Substitutions in a minibinder against a SocA-like antitoxin

The target was the antitoxin SocA-like Panacea domain-containing protein from Pseudomonadota.

Target sequence: MAYSAVSVANSIIKLANEKGVNDLTPMKLQKLMYFTQFFYLKNFHELLINDNFVRWKFGPVIPSIYYQLKVYGANRINSYIRQLSPNNEAIVYMMADDDYRGRAVLNKVFEKLGSLNAIQLSALTHRENSSWSKNKTLDTVITVQEMENSEI

Starting binder: SLQDNLNMSYEQLEEMFDKFEALLRKKGYSEKDIDKISEKMLIKLAALAAGEMVLNDKGQFVWLDGSLLDDNEEENKVINDFMIEELEKR

Computed backbone of the complex, before any changes:
């Protein structure tokens, strides 16, 4: 079963803090979320994130996460995203601690891409043979099939 | 520095590209060419942010070995002039 986008976003925020990545802006978070989904799909043929990535001008975006984090602008994200539980408590949801596959992919994404800034990551998603490049129409969903048939 | 001025939100980057694309339309570029030229600007911004390109004394963005991204002088001049102006404002 895939996680909510918020759960994966919060896990990325936590890992960035642990690894001393101090430039995790909303735009960088979106790209790291995309690459986490992409690599998880490539390695395991399953989705990690239960939300759609949409083609925006500067690469794949999950719109709900964009709107929740847009207050930060170009600034570092310094708080977790809270959601209401069934008991109306504000809770920080994360990936399970014992999800060894998901956490291995997340760690590998930080190892390979965590030092890149948001503009570099955006440019990577625009490369020829990327899933984003399979369709020139913005505001369309990047499908699982497009990701499976793409190099990034 | 120019690298310090590359910390942009999505909205700031979108505004910069909208302004650039409006300039290109005013100059008579087709939408297909505008898309291609805008992608070249994104590549240059990314390379500059990574410290892989620098601005030389001729107003060109060059790789560290001095080479250009490509040999399209017209497109490069339009991109470079716009990037220099916009990044100096920040």
């Amino acid at each position: 079963m895939a996680y909510s986008a918020v759960s994966v976003a919060n896990s990325i925020i936590k890992l960035a803090n642990e690894k001393g990545v101090n430039d995790l802006t909303p735009m960088k978070l979106q790209k790291l979320m995309y690459f986490t989904q992409f690599f998880y799909l490539k390695n395991f043929h399953e989705l990690l994130i239960n939300d759609n990535f949409v083609r925006w001008k500067f690469g794949p975006v999950i719109p709900s996460i964009y709107y929740q984090l847009k207050v930060y602008g170009a600034n570092r994200i310094n708080s977790y995203i809270r959601q209401l539980s069934p008991n109306n408590e504000a809770i920080v949801y994360m990936m399970a601690d014992d999800d060894y596959r998901g956490r291995a992919v997340l760690n590998k994404v930080f190892e390979k891409l965590g030092s890149l800034n948001a503009i570099q990551l955006s440019a990577l998603t625009h490369r020829e043979n990327s899933s984003w490049s399979k369709n020139k129409t913005l505001d369309t969903v990047i499908t699982v099939q497009e990701m499976e048939n793409s190099e990034i | 520095s120019l690298q310090d001025n590359l910390n942009m939100s999505y909205e700031q980057l979108e505004e910069m590209f909208d302004k650039f694309e409006a300039l290109l339309r005013k100059k008579g570029y087709s939408e297909k060419d505008i898309d291609k030229i805008s992608e070249k600007m994104l590549i240059k911004l990314a390379a500059l942010a990574a410290g892989e390109m620098v601005l030389n004394d001729k107003g060109q963005f060059v790789w560290l070995d001095g080479s250009l991204l490509d040999d399209n002088e017209e497109e490069n001049k339009v991109i470079n002039d716009f990037m220099i102006e916009e990044l100096e404002k920040r």

All structures and binding outcomes here came from computation, not measurement.

The first trial, S9D, left predicted affinity about the same. Aspartate lay against the target's G73 and A74 loop as serine had, while binder E11 traded packing on target Y66 for a salt bridge to target K70. The starting design remained the incumbent.

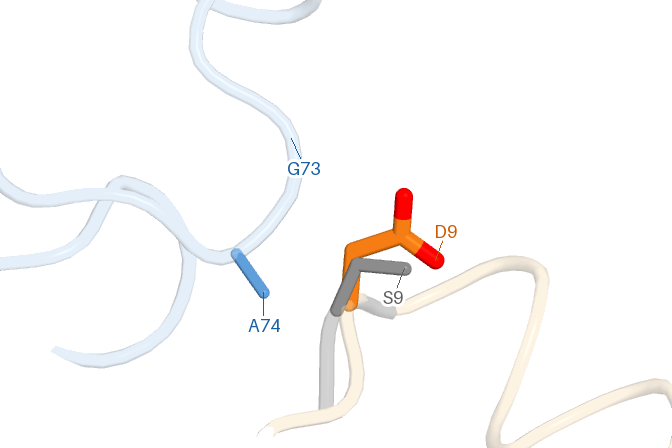
S9D beside target G73 and A74, with the old side chain gray, the new one orange and target residues blue. Each close-up shows one of several predicted models, with close polar atoms joined by dashes; some don't hold up in repeat predictions, and the text doesn't count them.

S9A+L13F+L42Q was predicted to weaken binding greatly. Binder L42 had rested on target A123 and H126; glutamine instead hydrogen-bonded to S122 and H126, perhaps a poor exchange for nonpolar packing. But phenylalanine at 13 also swapped target M27 for I119, and binder N7 lost its hydrogen bond to the target's A74 backbone, so no single cause stood out.

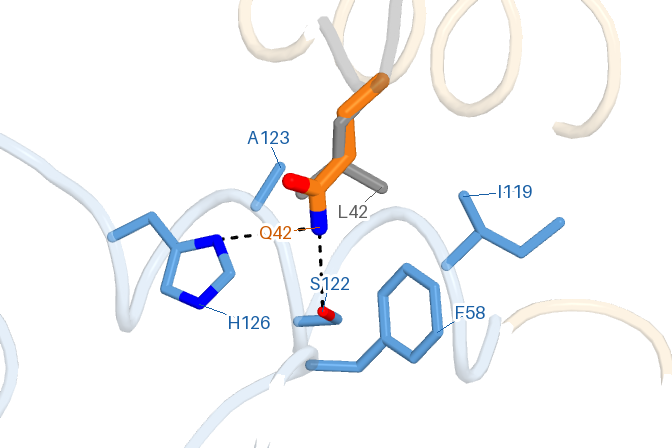
L42Q near target S122, A123 and H126.

With L42N+A50T, predicted affinity fell sharply. Both positions lay in the binder's third helix, where leucine had met target A123 and H126 and alanine had met target Q120. The variant could not be placed reliably, leaving no new contacts to interpret.

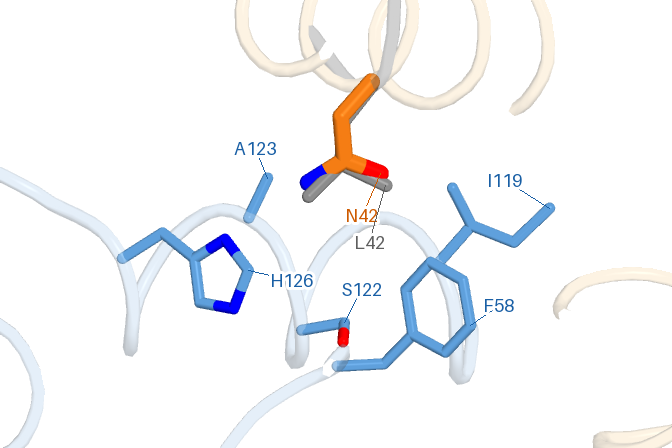
L42N overlaid on the incumbent's pose, near target F58, A123 and H126.

Y10I+F17M+D35K was computed to be strongly unfavorable. From the binder's second helix, Y10 had nestled against target W56, F58 and Y66 and hydrogen-bonded to the K57 backbone. Isoleucine reached target P26 and M27 but gave up F58 and that bond. Methionine kept the partners of binder F17, and lysine only grazed the target, making the missing tyrosine the likeliest cause.

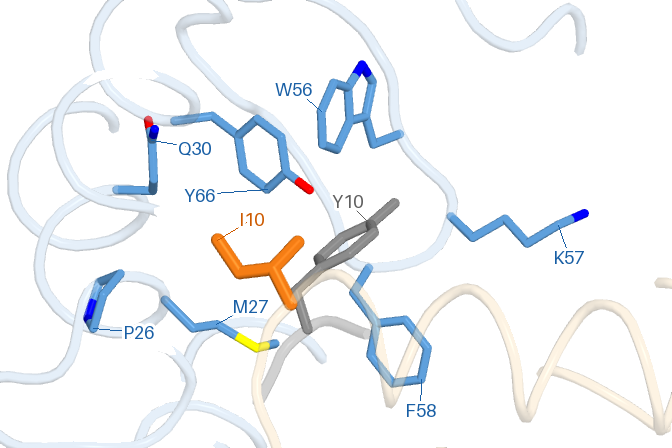
Y10I among target P26, M27, W56, F58 and Y66.

Predicted affinity was also far lower for S9T+Y10L+E11T. Leucine retained all three aromatic target partners, and the threonines preserved the loop contact and the hydrogen bond to target Y66. Yet the bonds from binder positions 7 and 10 to the target backbone were gone, suggesting that hydrophobic contact alone was insufficient here.

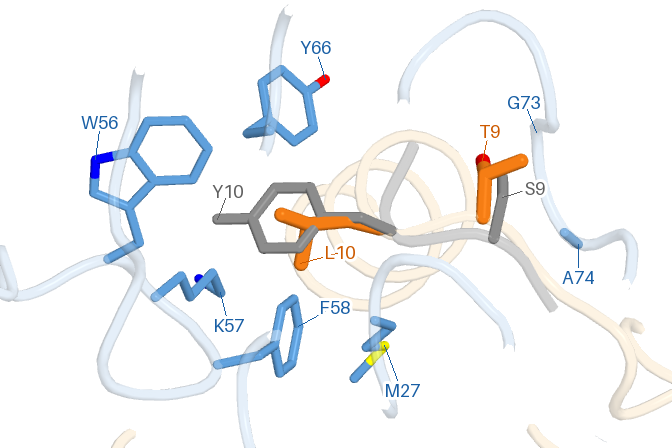
Y10L and S9T with target W56, F58, Y66, G73 and A74.

L13E+E39Y was predicted to impair binding severely. Glutamate took over leucine's place against target M27 and F58, probably a costly environment for a charge. Tyrosine at 39 stayed against target H126 without the former hydrogen bond. Binder Y10 also shifted its bond from the target's K57 backbone to K31, and binder N7 lost its bond to target A74.

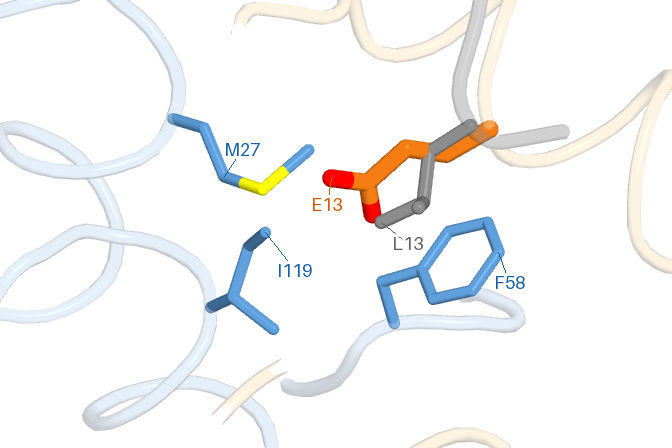
L13E beside target M27, F58 and I119.

N7M+Q12L brought a large fall in predicted affinity. Methionine's side chain could not replace asparagine's hydrogen bond to the target's A74 backbone, and binder Y10 again switched to target K31. Since binder Q12 had only brushed the target, position 7 seemed the more important change, though neither was tested alone.

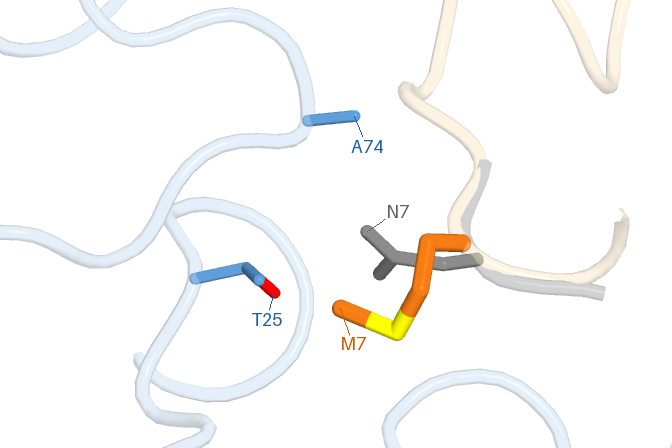
N7M near target T25 and A74.

L13F+A50L was computed to be highly unfavorable. Both larger side chains kept their old partners, and phenylalanine added target I119, but binder N7 and E39 lost their hydrogen bonds to target A74 and H126. The extra bulk may have disturbed how the binder sat.

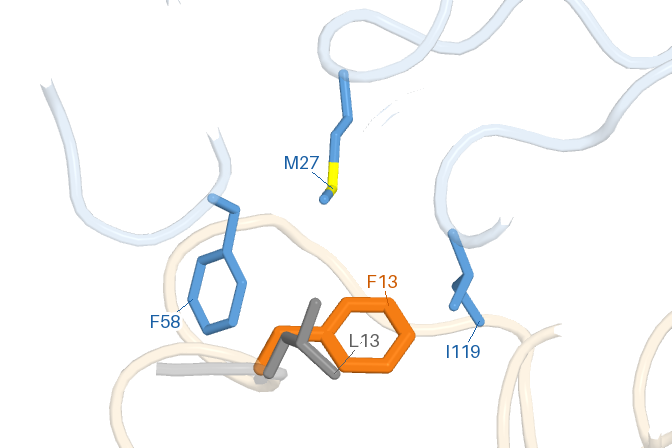
L13F with target M27, F58 and I119.

S9D+D18N+N80D was predicted to improve binding and became the incumbent. The salt bridge between binder E11 and target K70 appeared again, but S9D alone had produced it without benefit, which pointed to the other substitutions or the combination. Binder N18 made only glancing contact with target K57, and binder D80 had no stable partner, so the contacts did not explain the gain.

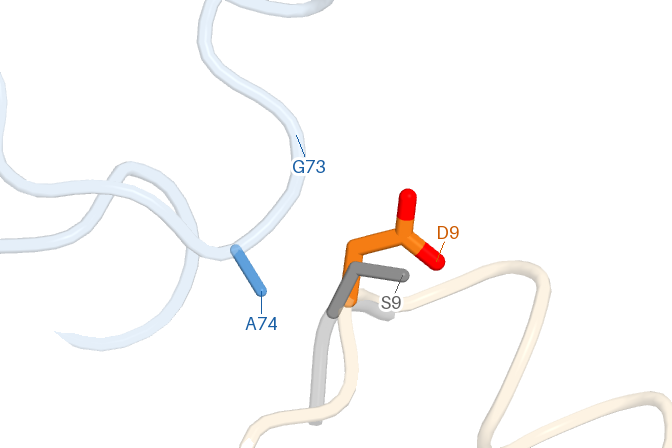
S9D against target G73 and A74.

Predicted affinity rose with L6V+E39Y, and both substitutions were carried forward. Valine, like leucine, merely skimmed target I119. Tyrosine gave up glutamate's hydrogen bond but lay across target A123 as well as H126, and binder L45 settled onto target I119, although binder F17 and L42 lost contact with target K57 and H126, respectively. Broader packing along this target helix plausibly helped. That also cast suspicion on L13E in the earlier pairing with E39Y.

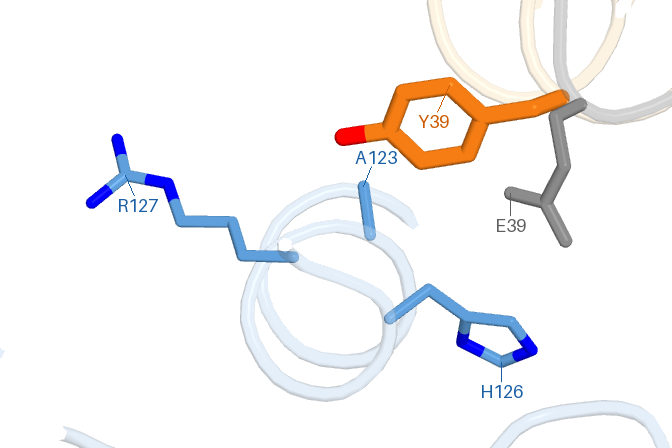
E39Y beside target A123, H126 and R127.

F17L alone was predicted to weaken binding drastically. Leucine still met target F58 and even added K57, but binder Y10 lost its bond to the target backbone. The phenylalanine ring may have supported the fit around target F58 in a way that an aliphatic side chain could not.

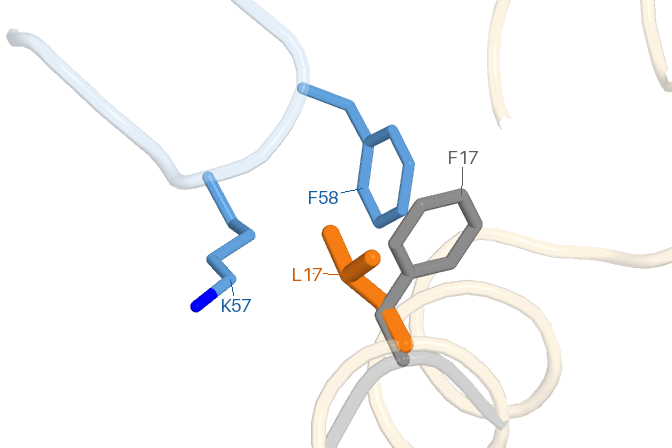
F17L next to target K57 and F58.

For E14K+L42R, predicted affinity was far lower. In the incumbent, binder E14 had been peripheral, whereas binder L42 had sat against target F58, I119 and A123. Arginine would probably suit that nonpolar patch poorly, but without a trustworthy model of the complex, its effect and that of the charge reversal at 14 remained conjecture.

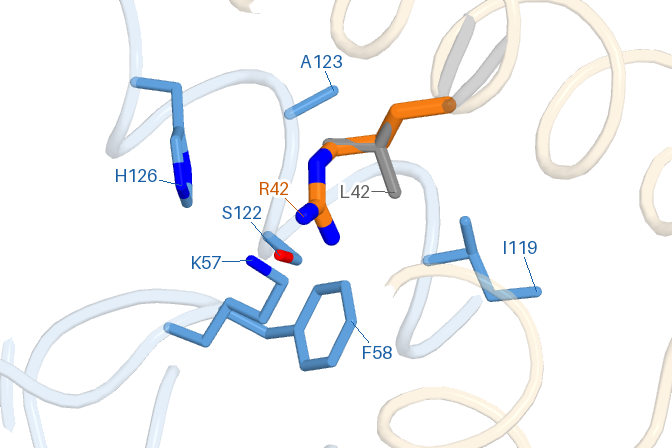
L42R overlaid on the incumbent's pose, near target F58, I119 and A123.

Y10V+A46N was likewise predicted to impair binding greatly, and it yielded no dependable pose. Valine lacked the ring and hydroxyl with which tyrosine had engaged the target's aromatic patch, while asparagine put a larger, polar group where alanine had met target I119 and Q120. Either could have been responsible.

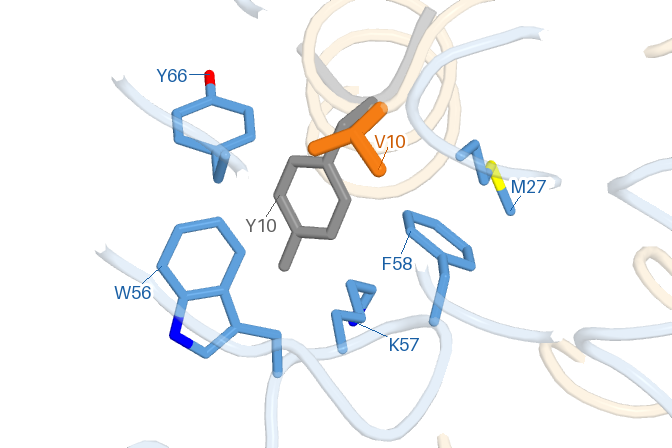
Y10V with target W56, K57, F58 and Y66.

A46G was computed to be favorable and joined the incumbent. Alanine's packing on target I119 and Q120 gave way to a hydrogen bond from the glycine backbone to target N117. Binder E52 gained a hydrogen bond to target Q120, while binder L42 and Y10 reached target S122 and M27, respectively. Glycine usually costs helix stability, but removing the methyl group apparently allowed a closer approach.

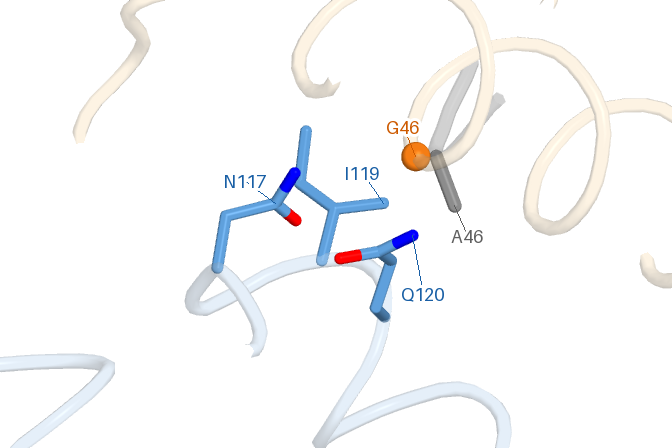
A46G near target N117, I119 and Q120.

Predicted affinity fell with L45R, so the incumbent stood. Leucine had packed against target I119, which arginine scarcely touched, and the loss of that hydrophobic contact was the simplest explanation.

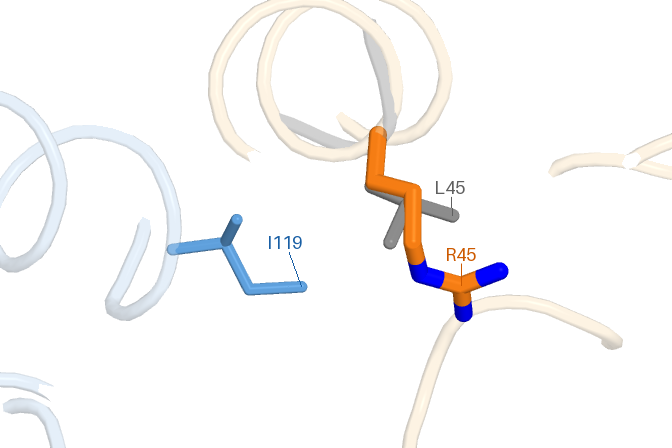
L45R beside target I119.

The best design overall carried L6V+S9D+D18N+E39Y+A46G+N80D. Its interface was confidently modelled, and its predicted affinity was far higher than that of the start.

Final binder: SLQDNVNMDYEQLEEMFNKFEALLRKKGYSEKDIDKISYKMLIKLGALAAGEMVLNDKGQFVWLDGSLLDDNEEENKVIDDFMIEELEKR

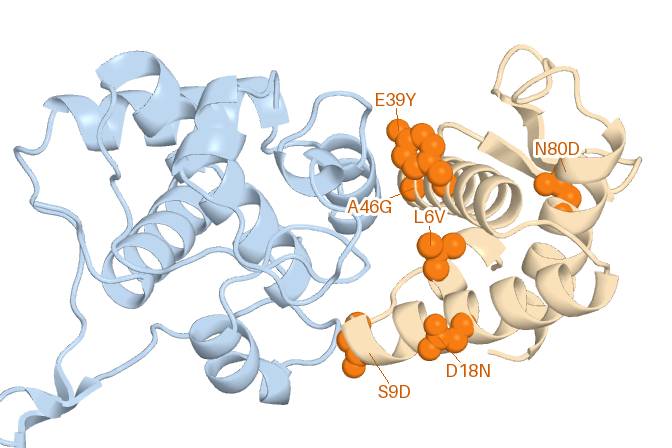
The final complex, with the target pale blue, the binder pale orange and side chains that differ from the start as orange spheres.

Taken together, the predictions favored a binder that engaged two neighboring surfaces. Around target M27, W56, F58 and Y66, they favored a hydrogen-bonding tyrosine at binder position 10, leucine at 13 and phenylalanine at 17. Polar contacts framed this core: binder N7 to the target's A74 backbone, binder E11 to target Y66 and K70, and binder E21 to target K57. Along the target's surface from N117 to H126, they favored tyrosine at binder position 39, leucines at 42 and 45, and glycine at 46, with binder E52 reaching target Q120.

The clearest things to avoid were an aliphatic replacement for binder F17 and arginine at 45, each of which lowered predicted affinity on its own. Less directly, the combined substitutions argued against replacing binder N7 or Y10, adding charge or bulk at 13, or putting a polar side chain at 42.